User: The target is a nitroreductase family deazaflavin-dependent oxidoreductase from Streptomycetaceae.

Target sequence: MPKAPNPERKYRTVTAFQRRLNAVVRRLPGQTLLETTGRVSGLPRRTPVGGRREGDSFWLVSEFGERSQYIRNIRADPRVRVRIRGRWHPGTAHLLPDDDPLARLRRLPRLNSVAVRAMGVGTGLLTVRVELEGQSRRS

Starting minibinder: SNDEKILALMAAQLATLGKALKNIAKLKASSDEDEKDRAENARTAYAQMIRHMGDQIQELLNQ

A model of the two together, with the target as the first chain:
Amino acid sequence: MPKAPNPERKYRTVTAFQRRLNAVVRRLPGQTLLETTGRVSGLPRRTPVGGRREGDSFWLVSEFGERSQYIRNIRADPRVRVRIRGRWHPGTAHLLPDDDPLARLRRLPRLNSVAVRAMGVGTGLLTVRVELEGQSRRS
Amino acid sequence: SNDEKILALMAAQLATLGKALKNIAKLKASSDEDEKDRAENARTAYAQMIRHMGDQIQELLNQ
């Protein structure tokens, strides 16, 4: 059976597959989401992020760092929300370029670390600490 | 070739989606809060992996 790939048809087919796959993945229940304000649109942008809540902080490592749209949004407006187990937690995102992102990844859930290492991302990583509000208690 | 890499990445995306769906099915029986946290993190990580592979596919398409 011949595949007669037209480069434009291949591009459209693969792109359509990606769009539909992303729609399915976005609907998977029980994902941790980071909501940032779109720096151009002003509208909320929600991105699944893998990380770990430690006290009043939610820690993550951005695998693409400065190339990530949500990092660029944070630079324009650091006020964010994180959805953890179905509840939205407002907070302030701090970009930590002086933190060692590989050491940070070892402290995150194992799948986050494995995924980053398997993809060969060793440069441009950026640690992000979200300082969560509304849940802190002075005891 | 780029075509071979794209096909491999698409296959890996589907395998990863399968893992996420199995994770969801397994969780419904749990009442353990730590298991729920780990399951949510796993699903989120699988979604991130699928997205990263999609970015790689897009990069290969642009070559």

Reply: All structures and effects described here are computed predictions, and none comes from measurement.

User: Explain what mutating arginine 43 to phenylalanine and tyrosine 46 to tryptophan does to the binder.

Reply: It severely impairs predicted binding. Arg43 hydrogen-bonds to the backbone of the target's Pro29 and Gly30, and Tyr46 rests against the target's Leu111. The variant cannot be placed reliably. The new rings may fit poorly, but neither can be blamed individually.

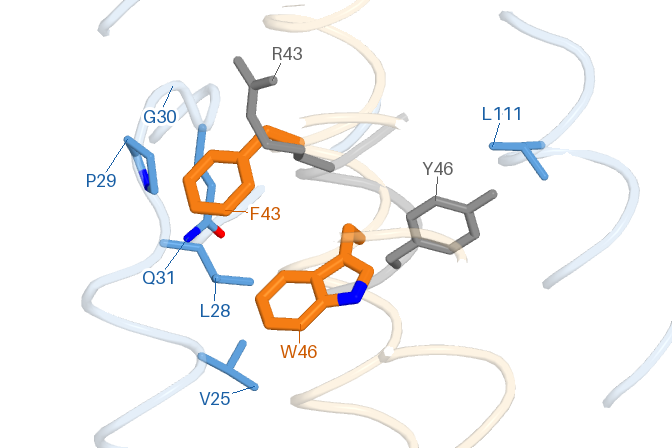
Phe43 and Trp46, overlaid on the parent's pose near Pro29, Gly30 and Leu111, with old side chains gray, new ones orange and target residues blue. The close-ups each come from a single predicted structure, whose polar contacts are dashed; the discussion ignores those that don't recur across predictions.

User: Does arginine 43 to leucine confer improved recognition of the target?

Reply: No, predicted recognition worsens sharply. Leucine cannot make arginine's hydrogen bonds to the target loop, but with no dependable model of the complex, the cause remains uncertain.

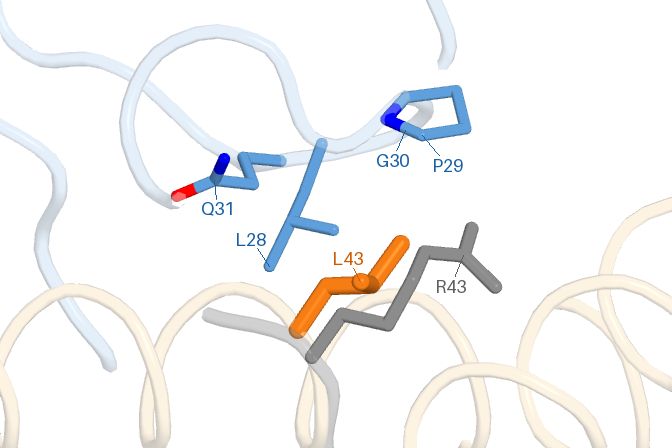
Arginine 43 to leucine, overlaid on the parent's pose beside the target's Pro29 and Gly30.

User: Suppose glutamate 40 were mutated to tryptophan. What would happen to binding?

Reply: It would probably weaken. Glu40 lies against the target's Gly30, Gln31 and Arg85, hydrogen-bonding to Thr32 and the Arg85 backbone. Tryptophan touches Gly30, Arg85 and Gly86 but makes neither bond, suggesting that bulk is a poor substitute for polar contacts here.

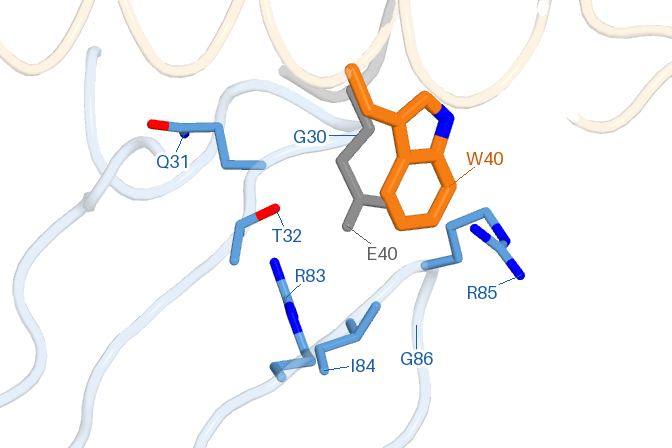
Glutamate 40 to tryptophan, with the target's Thr32, Arg85 and Gly86.

User: Explain what arginine 43 to isoleucine does to binding.

Reply: It enhances predicted binding, and this variant becomes the parent sequence. Ile43 gives up the hydrogen bonds and simply sits against the target's Gly30, so those bonds are dispensable. Since leucine fares so badly, greasiness alone cannot be the reason. Isoleucine's branch close to the backbone may fit the loop better, though the contacts do not establish this.

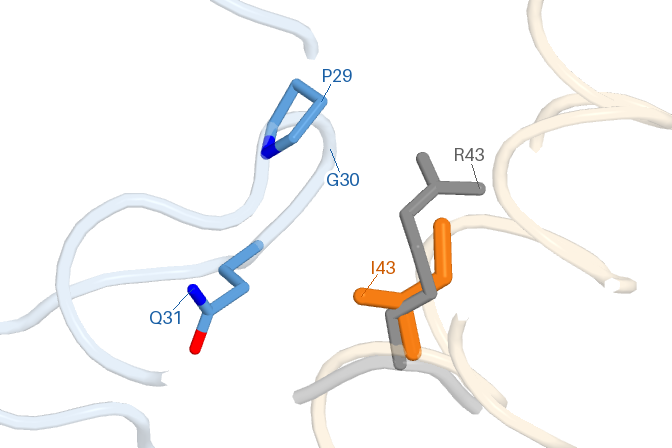
Arginine 43 to isoleucine, beside the target's Pro29, Gly30 and Gln31.

User: Do glutamine 13 to serine and threonine 44 to histidine together improve recognition?

Reply: No, it is predicted to become much worse. On the first helix, Ser13 loses glutamine's hydrogen bond to the target's Gln18 and only grazes Leu21. On the second, His44 trades threonine's bond to the target's Thr32 backbone for bonds to those of Val49 and Gly50. Either mutation could be responsible.

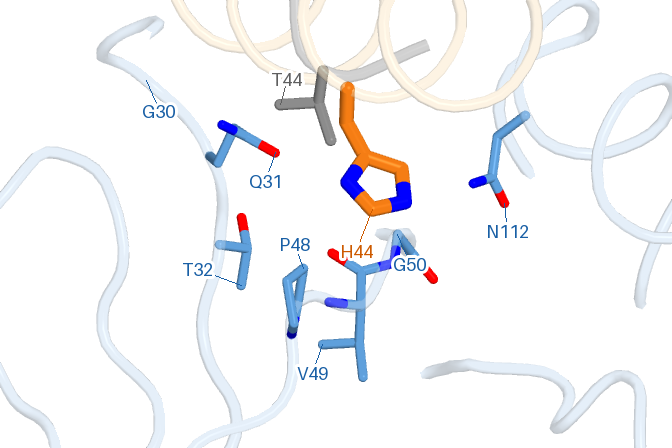
Threonine 44 to histidine, among the target's Thr32, Pro48, Val49 and Gly50.

User: Suppose leucine 17 became tyrosine. What would happen?

Reply: Binding would probably weaken greatly. Leu17 makes a hydrophobic contact with the target's Leu28, whereas the tyrosine variant yields no trustworthy binding arrangement. A larger ring with a polar tip may be hard to accommodate.

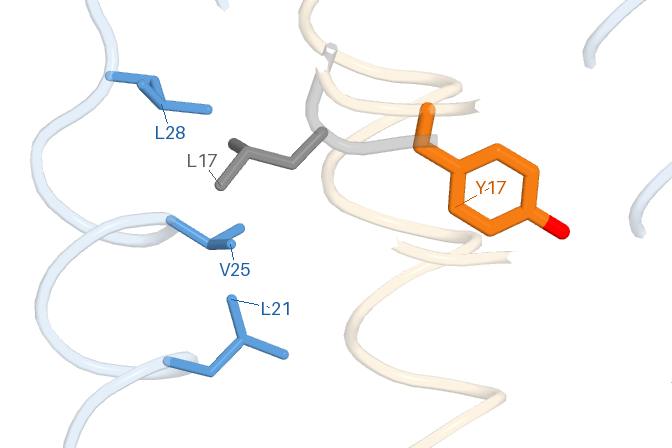
Leucine 17 to tyrosine, overlaid on the parent's pose near the target's Leu21, Val25 and Leu28.

User: Explain what threonine 44 to methionine does.

Reply: It strongly impairs predicted binding. Met44 touches the target's Gln31 and Thr32 but loses both the backbone hydrogen bond and the packing against Pro48 and Val49. Threonine's small size and hydroxyl seem suited to bridging these two stretches of the target.

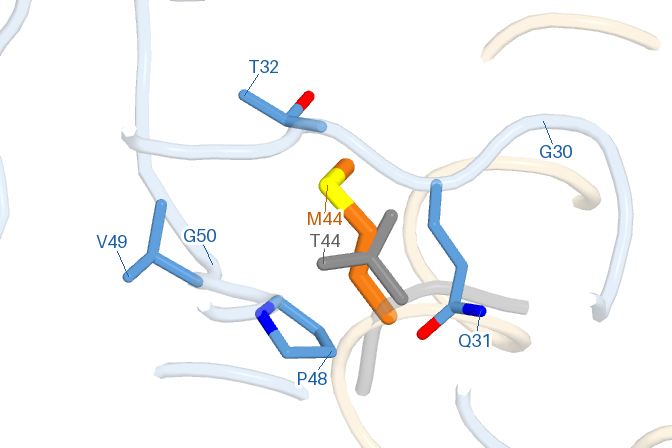
Threonine 44 to methionine, with the target's Gln31, Thr32, Pro48 and Val49.

User: Does recognition improve with asparagine 41 to aspartate plus threonine 44 to valine?

Reply: No, the prediction is far worse. Asp41 stays against the target's Pro109 and gains a salt bridge to Arg52. Val44 resembles threonine in shape but lacks its hydroxyl, and touches only the target's Gln31. That fits a need for the Thr32 bond, although the aspartate may also contribute.

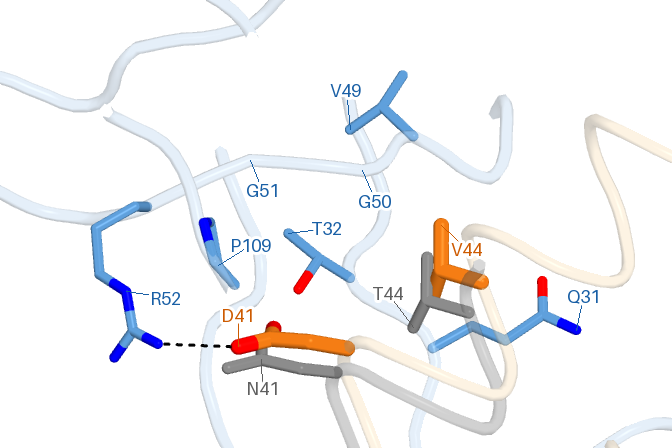
Asparagine 41 to aspartate and threonine 44 to valine, near the target's Thr32, Arg52 and Pro109.

User: Suppose histidine 52 were changed to asparagine. How would binding respond?

Reply: It would probably weaken a great deal. His52 hydrogen-bonds to the target's Glu63 and lies against Phe64 and Met119. The smaller asparagine may not cover that surface, but the variant's position is too uncertain to tell.

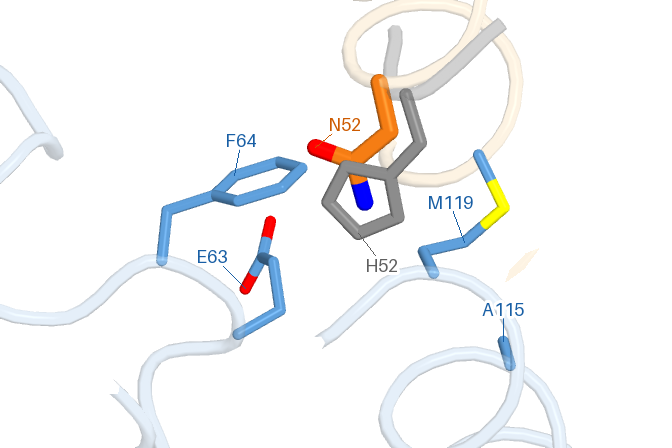
Histidine 52 to asparagine, overlaid on the parent's pose near the target's Glu63, Phe64 and Met119.

User: Explain the effect of lysine 36 to valine.

Reply: It leaves predicted binding essentially unchanged, so Lys36 stays. Valine removes a positive charge near the target's Arg85 and hardly reaches that residue, while the binder's Glu40 swaps its backbone bond to Arg85 for a salt bridge. The apparent repulsion seems to cost little.

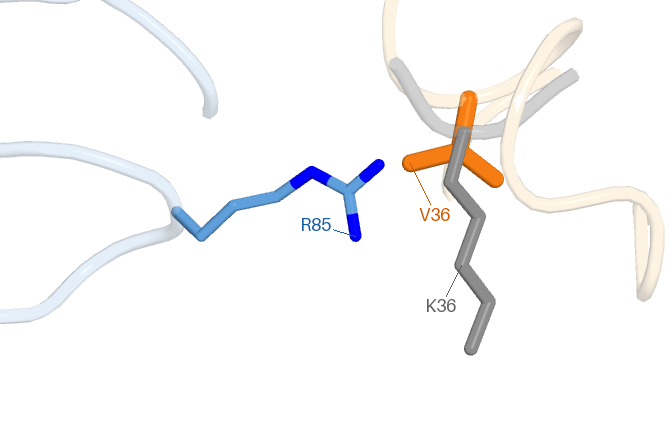
Lysine 36 to valine, beside the target's Arg85.

User: Does threonine 44 to lysine improve recognition?

Reply: No, predicted recognition falls steeply. Lys44 merely brushes the target's Gly30, abandoning Thr32, Pro48 and Val49. Like the other substitutes tried here, it fails to reproduce threonine's bond to the Thr32 backbone.

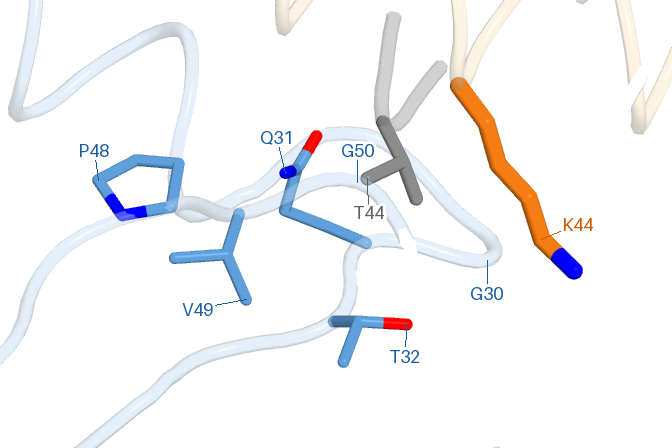
Threonine 44 to lysine, with the target's Gly30, Thr32, Pro48 and Val49.

User: Suppose glutamate 33 became tryptophan. What would happen?

Reply: Probably little change at all, and the parent sequence stands. The salt bridge to the target's Arg85 gives way to packing and a backbone hydrogen bond with the same residue, which may compensate.

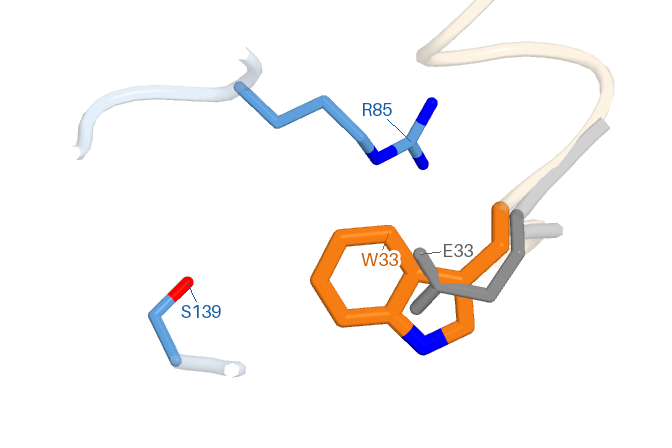
Glutamate 33 to tryptophan, with the target's Arg85 and Ser139.

User: Explain what isoleucine 50 to leucine does.

Reply: It enhances predicted binding and joins the parent sequence. Ile50 touches the target's Leu21 and Val25, while Leu50 keeps only Val25. Nearby, however, the binder's Ala47 now meets the target's Gln31, and the binder's Gln48 and Arg51 meet Pro48. Leucine may let the helix settle more closely.

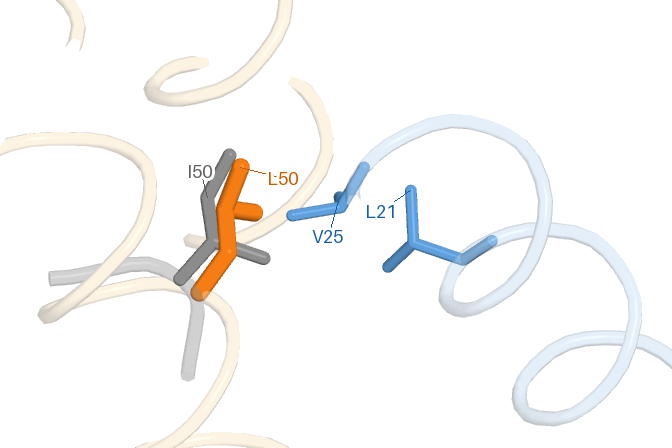
Isoleucine 50 to leucine, near the target's Leu21 and Val25.

User: Do alanine 47 to valine and arginine 51 to tyrosine improve recognition?

Reply: Yes, predicted recognition improves, and both mutations are carried forward. Val47 keeps alanine's contact with the target's Gln31 and adds Val25 and Pro48. Tyr51 keeps arginine's contact with Pro48 and also reaches Val25. They appear to fill out a hydrophobic patch, though their shares cannot be separated.

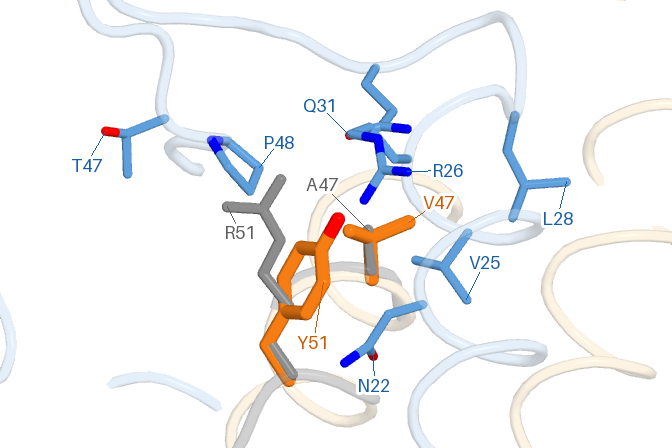
Alanine 47 to valine and arginine 51 to tyrosine, around the target's Val25, Gln31 and Pro48.

User: Suppose glutamine 48 became methionine and tyrosine 51 became phenylalanine. What then?

Reply: Binding would probably change little, so neither is adopted. Both retain their predecessors' contacts, with Met48 adding the target's Val49 and Phe51 adding Asn22 and Arg26. Touching more residues brings no evident benefit in this round.

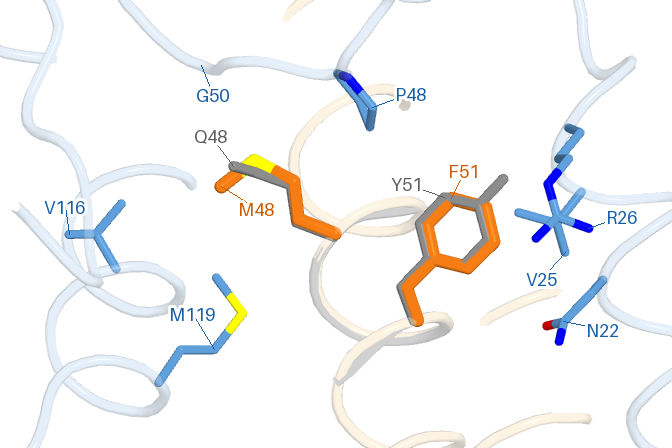
Glutamine 48 to methionine and tyrosine 51 to phenylalanine, near the target's Val25, Pro48 and Met119.

User: Explain what alanine 45 to serine does.

Reply: It leaves predicted binding about the same, and alanine stays. Ser45 still touches the target's Leu111 but loses Asn112, as does the binder's Asn41. Those contacts with Asn112 appear to matter little.

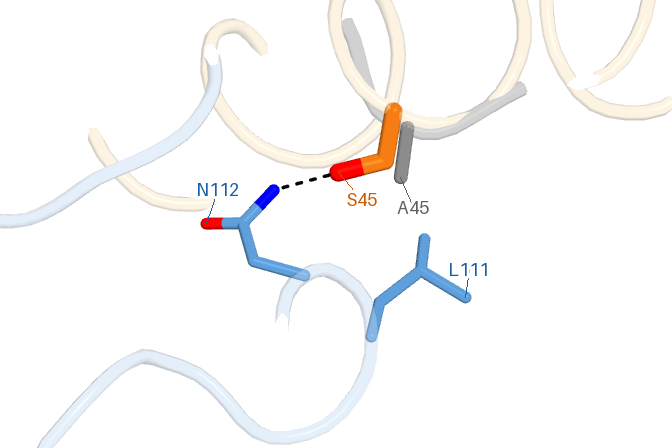
Alanine 45 to serine, beside the target's Leu111 and Asn112.

User: Does lysine 36 to tyrosine improve recognition?

Reply: No, predicted recognition is largely unaffected, so it is not kept. Tyr36 lies against the target's Arg85 without lysine's like charge, while the binder's Glu40 loses contact with Gly30 and Gln31 and its bond to Thr32. These changes may cancel, or each may be minor.

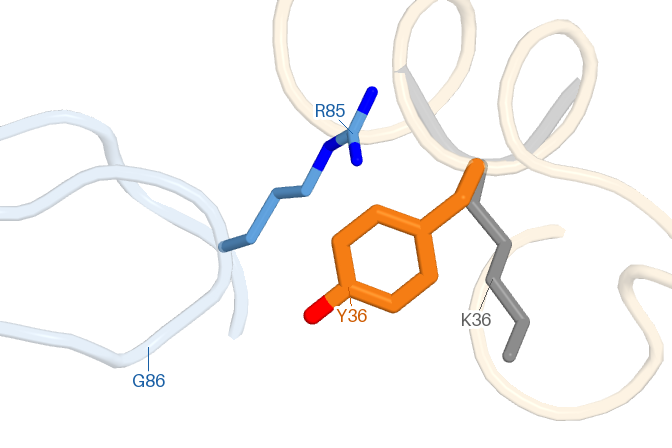
Lysine 36 to tyrosine, with the target's Arg85 and Gly86.

User: Which design is best overall?

Reply: The one carrying Ile43, Val47, Leu50 and Tyr51. It is predicted to bind far better than the starting design, with a confidently modelled interface.

Final sequence: SNDEKILALMAAQLATLGKALKNIAKLKASSDEDEKDRAENAITAYVQMLYHMGDQIQELLNQ

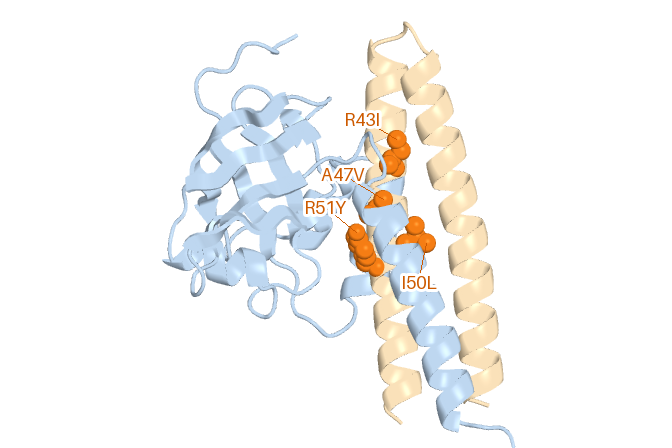
The final complex, with the target pale blue, the binder pale orange and side chains that differ from the start as orange spheres.

User: What does this target want from a binder?

Reply: The predictions favor polar anchors beside close hydrophobic packing, mostly on the binder's second helix. Keep Thr44, whose small side chain can bond to the target's Thr32 backbone while touching Pro48 and Val49, and prefer Glu40 to tryptophan beside the target's Arg85. Position 43 favors isoleucine against the target's Gly30. Leucine at 50, and valine at 47 paired with an aromatic ring at 51, suit the patch formed by the target's Val25 and Pro48.

The binder's first helix adds nonpolar contacts with the target's Val14 and Phe17 and a hydrogen bond from Gln13 to the target's Gln18. Binder positions 33, 36 and 45 tolerate the substitutions tried, without predicted gain.

The predictions argue against long side chains at 44, leucine at 43, tyrosine at 17 and asparagine at 52. Histidine is worth keeping there, even though its only remaining contact in the final model is the target's Met119.